Researcher: The target is the bacterial large ribosomal subunit protein bL17.

Target sequence: MNHNKSYRKLGRRADHRKAMLMNLTISLILSDRIETTVTRAKELRKFAERMVTLGKKGTLAHRRQAFAFLRSEEAVAKLFNDLAPKYAERNGGYTRIIRTSVRKGDSAEMAIIELV

Starting minibinder: SELEKAQADLAQFQAESRQVIKEQREVIIEAAESGEDDAEEEVEFEADGLVDLIGVLQAEIRRMQRKVARLAQ

Folding the sequences together gives this model.
Amino acid sequence: MNHNKSYRKLGRRADHRKAMLMNLTISLILSDRIETTVTRAKELRKFAERMVTLGKKGTLAHRRQAFAFLRSEEAVAKLFNDLAPKYAERNGGYTRIIRTSVRKGDSAEMAIIELV
Amino acid sequence: SELEKAQADLAQFQAESRQVIKEQREVIIEAAESGEDDAEEEVEFEADGLVDLIGVLQAEIRRMQRKVARLAQ
Repeated sequence: MNHNKSYRKLGRRADHRKAMLMNLTISLILSDRIETTVTRAKELRKFAERMVTLGKKGTLAHRRQAFAFLRSEEAVAKLFNDLAPKYAERNGGYTRIIRTSVRKGDSAEMAIIELV
Repeated sequence: SELEKAQADLAQFQAESRQVIKEQREVIIEAAESGEDDAEEEVEFEADGLVDLIGVLQAEIRRMQRKVARLAQ
């Protein structure tokens, strides 16, 4: 009966959010640090640390998995060639989050996330 | 020897592919069991990631299968 259900949840599925996280993860990998909200930094940490773990595992399939998320050969190359060896002796904790300020417009707490 | 290596590479990649898919499924399960208010959104995000992953792996498997077929003629 109801073919006209409202399909408008805010942001279609995860498309908008996925693109944002993908771009932020690429930026963090390439630049080593970025500024964003505390909430977004926490999400980004989870993904970034997963990407480092893929690089440390090092197989071709793990590289393809990293590419499927990042869609950037430059970021994947840095991840597997530079970051993975850098963190070979560390088990987790590859990022740090440093709170910086409160954004006046919406009172969002801001932070810097950076690779250690 | 070239054919045998390509066959071994294909078999190895198929095994690795099964492992990374299993790992991504575990990520989805962890998201579903997190108890967080946004668990449904996180599951949806990670499930879309699994779809993308399977596509990339299947494309590479097809490329490797074509190489094996060329070497076998």

Modeller: The structures and binding effects here are all computed estimates, which only experiments could confirm.

Researcher: What does Ser17→His do in the binder's first helix?

Modeller: It ranks far lower than the start. Ser17 only grazes the target's Ala61, and the variant has no reliable bound pose. A ring may be too bulky for that spot.

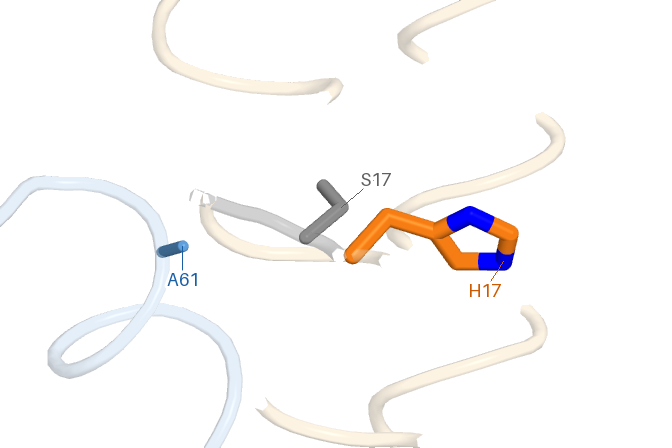
Ser17→His is laid onto the earlier pose near target Ala61, with the old side chain gray, the new one orange and the target blue. These views use one predicted model apiece and draw its polar contacts as dashes; only those that persist from model to model count as bonds in the text.

Researcher: And Glu16→Phe + Glu46→Gln?

Modeller: Predicted affinity decreases sharply. In the start, Glu16 rests against target Thr59 and hydrogen-bonds to the backbone of target Ala61, while Glu46, on the second helix, forms a salt bridge with target Arg50. The new side chains cannot supply that hydrogen bond or that charge, but the pose is uncertain and either swap could be responsible.

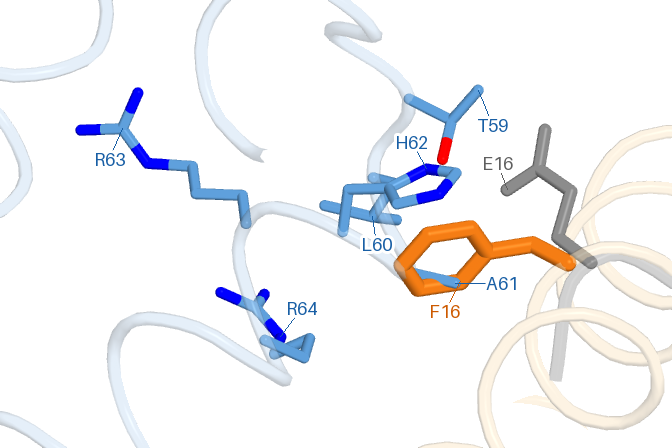
Glu16→Phe is overlaid on the earlier pose beside target residues Thr59 to Arg64.

Researcher: How does Ser17→Met fare?

Modeller: It is predicted to be strongly deleterious, with no dependable placement on the target. Flexible methionine does as poorly as histidine, which suggests there is little room next to target Ala61.

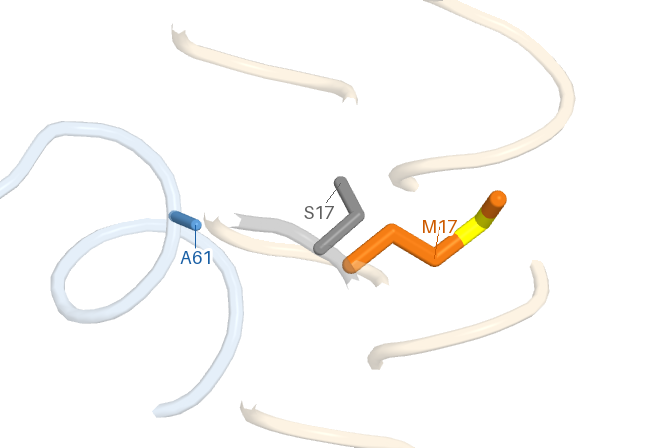
Ser17→Met is shown on the earlier pose with target Ala61.

Researcher: What about Asp48→Ser, on the second helix?

Modeller: This variant ranks far below the start. Asp48 lies near the target's Asp15, so removing its charge might be expected to ease repulsion. Yet no trustworthy pose emerges, and the starting contacts don't explain the loss.

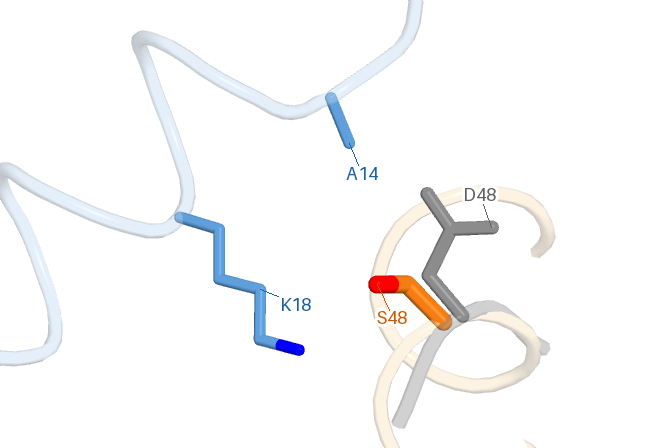
Asp48→Ser is laid onto the earlier pose near target Ala14 and Lys18.

Researcher: And Glu23→Tyr, on the first helix?

Modeller: It is expected to reduce affinity greatly. Glu23 makes a salt bridge with target Lys57 and a hydrogen bond to target His62. Tyrosine cannot be placed with confidence, but a large neutral ring probably suits this polar patch less than a carboxylate does.

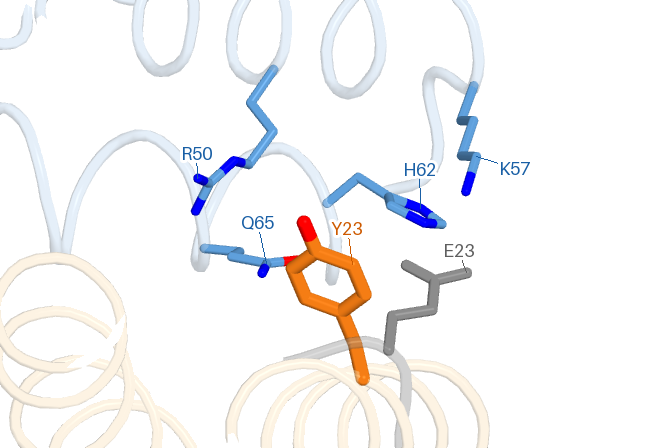
Glu23→Tyr is overlaid on the earlier pose among target Arg50, Lys57, His62 and Gln65.

Researcher: What happens with Val43→Ala + Gly49→Leu?

Modeller: The pair ranks far lower, so the start remains the running best. Both sit on the second helix, where Val43 has no lasting target contact and Gly49 just brushes target Lys18. The variant's binding mode is unresolved, and this comparison cannot separate the swaps.

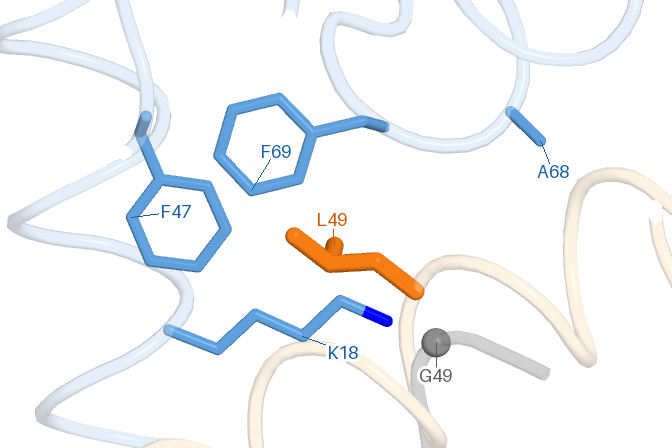
Gly49→Leu is shown on the earlier pose with target Lys18, Phe47, Ala68 and Phe69.

Researcher: How about Phe45→Asp, on the same helix?

Modeller: Predicted affinity increases, and this becomes the running best. Phe45 lies against target Ala14, Lys18, Leu21 and Phe47, whereas Asp45 forms a salt bridge with target Arg17. Binder Asp52 also loses its bridge to target Arg71. An acid plausibly suits this basic stretch of the target well enough to offset those losses in this design.

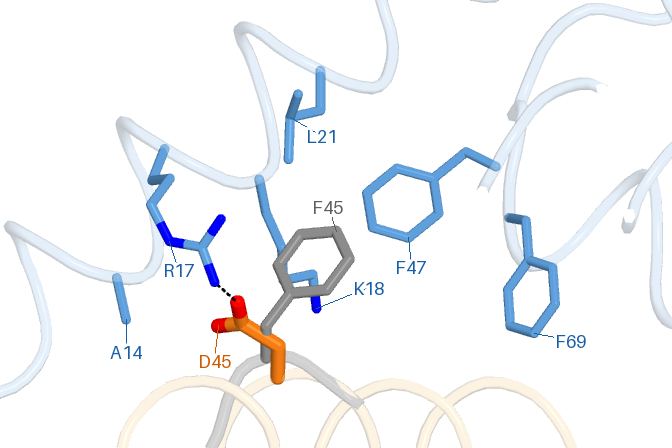
Phe45→Asp is shown with target Ala14, Arg17, Lys18, Leu21, Phe47 and Phe69.

Researcher: With Asp45 carried forward, what does Gly49→Leu do alone?

Modeller: It is predicted to be beneficial and joins the running best. Glycine scarcely reaches target Lys18 and Phe69, while leucine settles against the Phe69 ring. Binder Asp52 regains its bridge to target Arg71, though binder Glu23 loses its hydrogen bond to target His62. Leucine probably helps by covering hydrophobic surface, and it also favors a helix more than glycine does. The earlier pair's poor showing may therefore reflect Val43→Ala or the different residue at binder position 45.

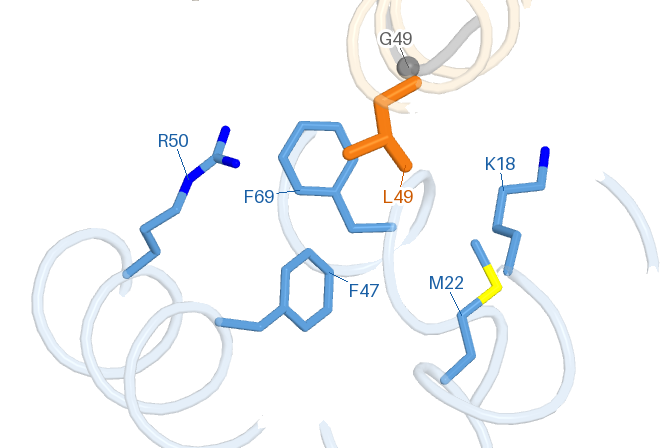
Gly49→Leu is shown among target Lys18, Met22, Phe47, Arg50 and Phe69.

Researcher: And Ile61→Arg, further along the second helix?

Modeller: It is predicted to be neutral and is not kept. Neither side chain holds a contact with the target. Neighboring binder Glu60 gains packing against target Leu60 and Arg64, without a clear benefit.

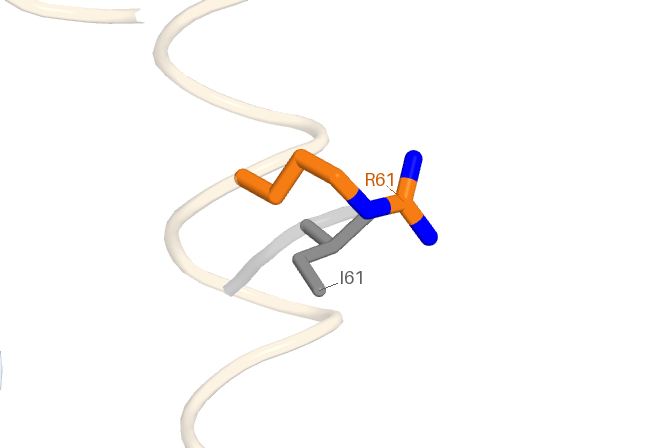
Ile61→Arg is shown with no target residue close enough to draw.

Researcher: What about Asp48→Ser + Ile61→Arg?

Modeller: It ranks about level with the running best, which stays unchanged. Ser48 removes the like charge near target Asp15 and hydrogen-bonds to target Lys18, while Arg61 stays out of the interface. Binder Leu49 gains contact with that lysine, but binder Phe13 loses target Arg64. The heavy penalty for Ser48 in the start thus seems to depend on the surrounding sequence.

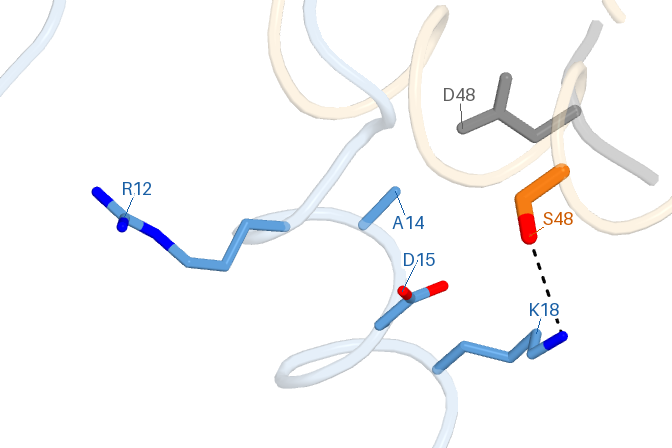
Asp48→Ser is shown with target Arg12, Ala14, Asp15 and Lys18.

Researcher: How does Leu49→Val compare?

Modeller: Predicted affinity decreases steeply, so Leu49 stays. Valine still touches target Phe69, but binder Glu16 loses its hydrogen bond to target Ala61, and binder Val56 loses target Ala68. New packing elsewhere, on target Gln65, Ala68 and Arg71, does not compensate. Perhaps the shorter, beta-branched side chain reaches the ring only by shifting the binder.

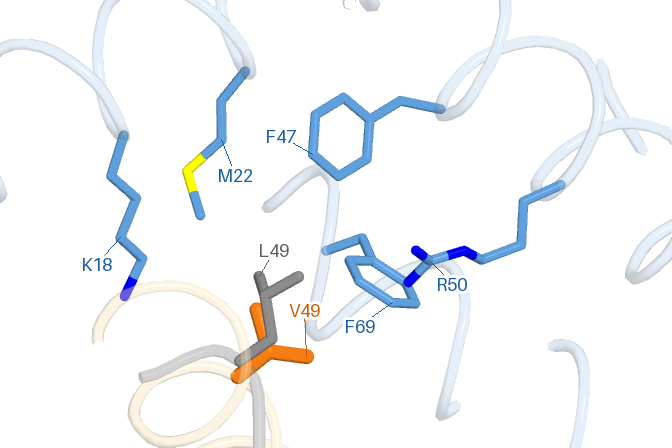
Leu49→Val is shown near target Lys18, Met22, Phe47, Arg50 and Phe69.

Researcher: And Leu53→Ile, one helical turn along?

Modeller: Predicted affinity is essentially unchanged, and leucine is retained. Both isomers lie against target Gln65. Binder Val20 now touches that glutamine too, and binder Asp48 is no longer close to target Asp15. The site appears to accept either hydrophobic shape.

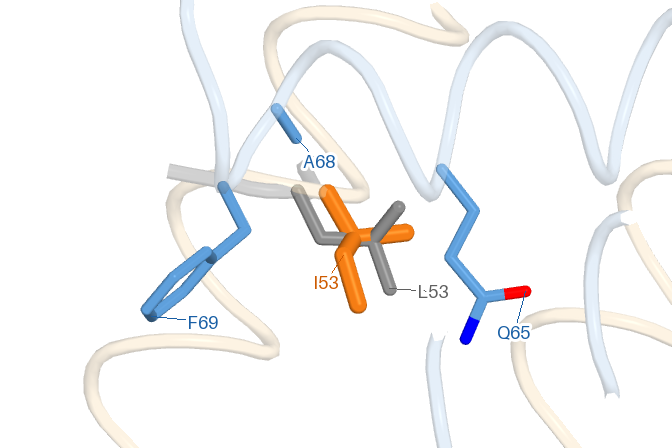
Leu53→Ile is shown beside target Gln65, Ala68 and Phe69.

Researcher: What does Ala72→Lys do?

Modeller: It ranks about the same and is not carried forward. This position, near the binder's C-terminus, makes no persistent target contact with either side chain, which probably explains the indifference.

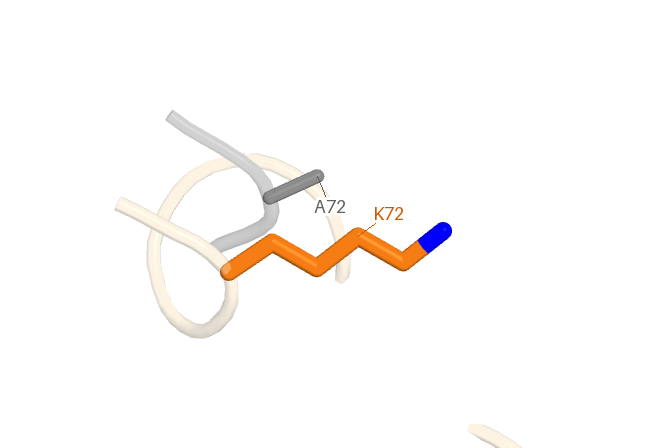
Ala72→Lys is shown with no target residue within drawing range.

Researcher: How about Asp45→Phe + Ile61→Arg?

Modeller: The pair is expected to enhance affinity greatly, and both swaps enter the running best. Position 45 trades its salt bridge with target Arg17 for packing across target Ala14, Arg17, Lys18, Leu21 and Phe47, and binder Glu42 takes over the bridge. Binder Leu49 adds contact with target Lys18, and binder Val56 with target Phe67, while binder Glu60 loses its bridge to target Arg64.

Arg61 still makes no steady contact and is neutral alone, so Phe45 is the likelier cause, though a joint effect is possible. Since aspartate outranks phenylalanine when binder position 49 is glycine, the ring may need Leu49 beside it to pay off.

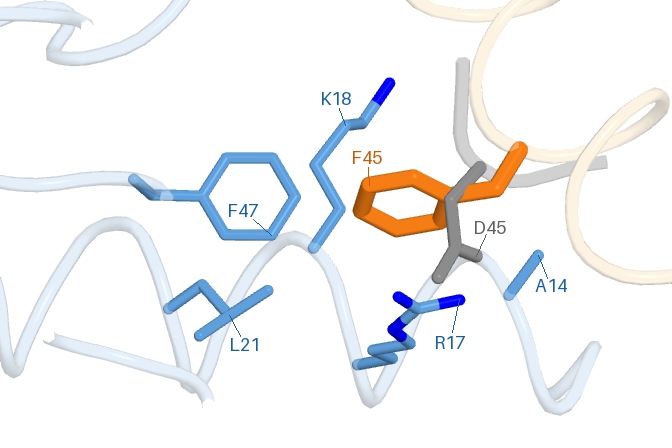
Asp45→Phe is shown among target Ala14, Arg17, Lys18, Leu21 and Phe47.

Researcher: From there, what does Leu53→Gln do?

Modeller: It ranks lower. Glutamine still meets target Gln65, but the hydrogen bond from binder Glu16 to target Ala61 disappears, as does a salt bridge from binder Glu41 to target Arg13. With isoleucine tolerated, this suggests that a hydrophobic residue here helps seat the binder.

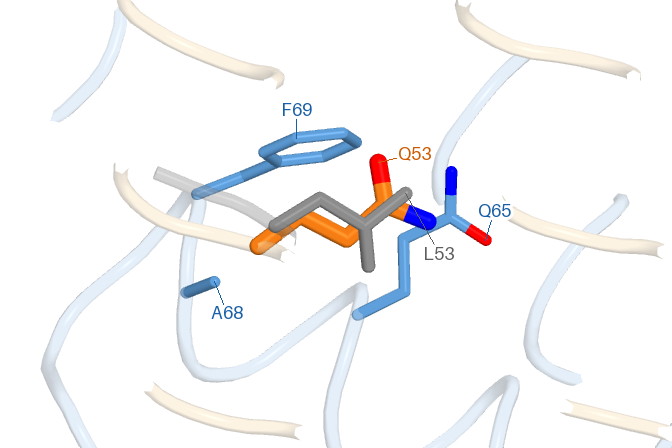
Leu53→Gln is shown with target Gln65, Ala68 and Phe69.

Researcher: And Glu46→Leu + Asp48→Ser?

Modeller: Together they are predicted to be deleterious. Leu46 gives up the salt bridge with target Arg50 and only skims that residue and target Phe47. In the running best, Asp48 bridges to target Arg12 and Lys18, whereas serine offers just a hydrogen bond to the lysine. Target Arg64 regains its bridge with binder Glu60 but loses binder Phe13. Lost charge pairing is a plausible cause, though neither swap can be singled out.

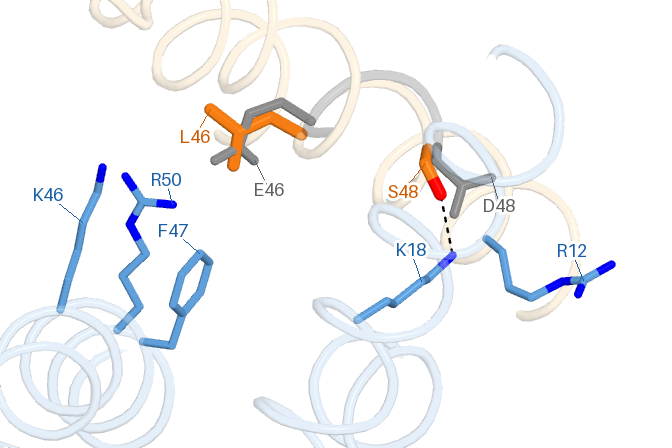
Glu46→Leu + Asp48→Ser is shown with target Arg12, Lys18, Lys46, Phe47 and Arg50.

Researcher: What about Phe13→Asp, on the first helix?

Modeller: Predicted affinity decreases. Phe13 covers target Leu60, Ala61 and Arg64, and aspartate replaces this with a salt bridge to Arg64. Binder Leu57 moves from target Ala61 to that arginine, binder Glu60 bridges to it too, and binder Glu44 touches target Ala14. These gains apparently fall short of the ring's hydrophobic packing.

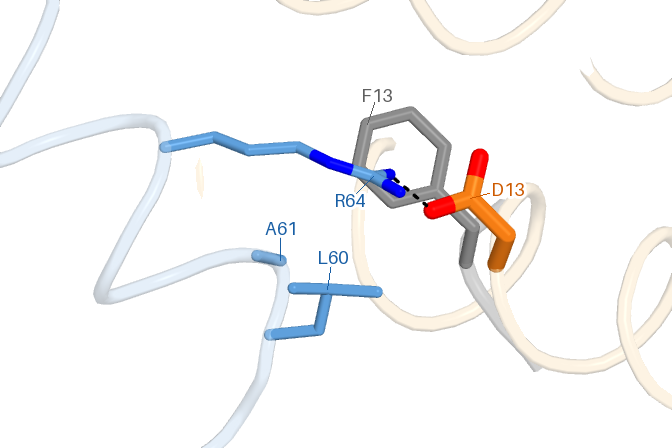
Phe13→Asp is shown beside target Leu60, Ala61 and Arg64.

Researcher: Which design is best overall?

Modeller: It is the start with Gly49→Leu + Ile61→Arg, with phenylalanine back at position 45. It ranks far higher than the start, and its interface is predicted with confidence.

Its sequence is: SELEKAQADLAQFQAESRQVIKEQREVIIEAAESGEDDAEEEVEFEADLLVDLIGVLQAERRRMQRKVARLAQ

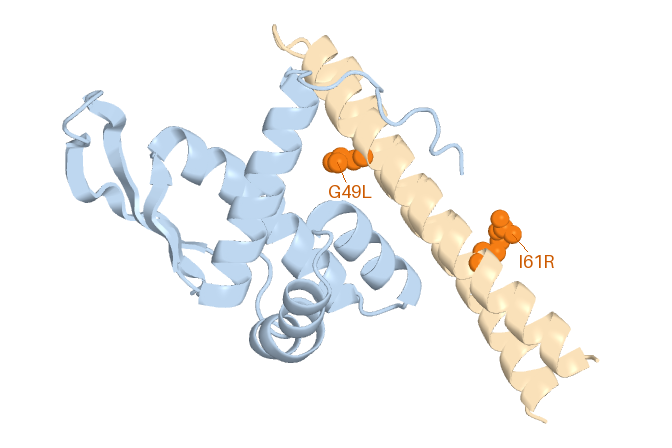
The final complex shows the target in pale blue and the binder in pale orange, with binder Leu49 and Arg61 as orange spheres.

Researcher: So what does this target want from a binder?

Modeller: The predictions favor hydrophobic anchors bordered by acids. Binder Leu49 covers target Phe69, and with it present, binder Phe45 suits the patch around target Leu21 and Phe47. Binder Phe13 covers target Leu60, Ala61 and Arg64, and leucine or isoleucine at binder position 53 meets target Gln65.

Around these, binder Glu23, Glu41, Glu42 and Glu46 pair with target Lys57, Arg13, Arg17 and Arg50, respectively. Binder Asp48 and Asp52 share target Lys18, and binder Glu16 holds the backbone of target Ala61. Of these acids, only Glu23 and Asp48 are swapped alone, and the need for Asp48 varies with context.

The predictions disfavor bulk at binder position 17, glycine or valine at 49, polar replacements at 13 or 53, and stripping the interface acids. Single swaps away from the interface, at 61 and 72, make little difference. As position 45 shows, a residue is worth reassessing once its neighbors change.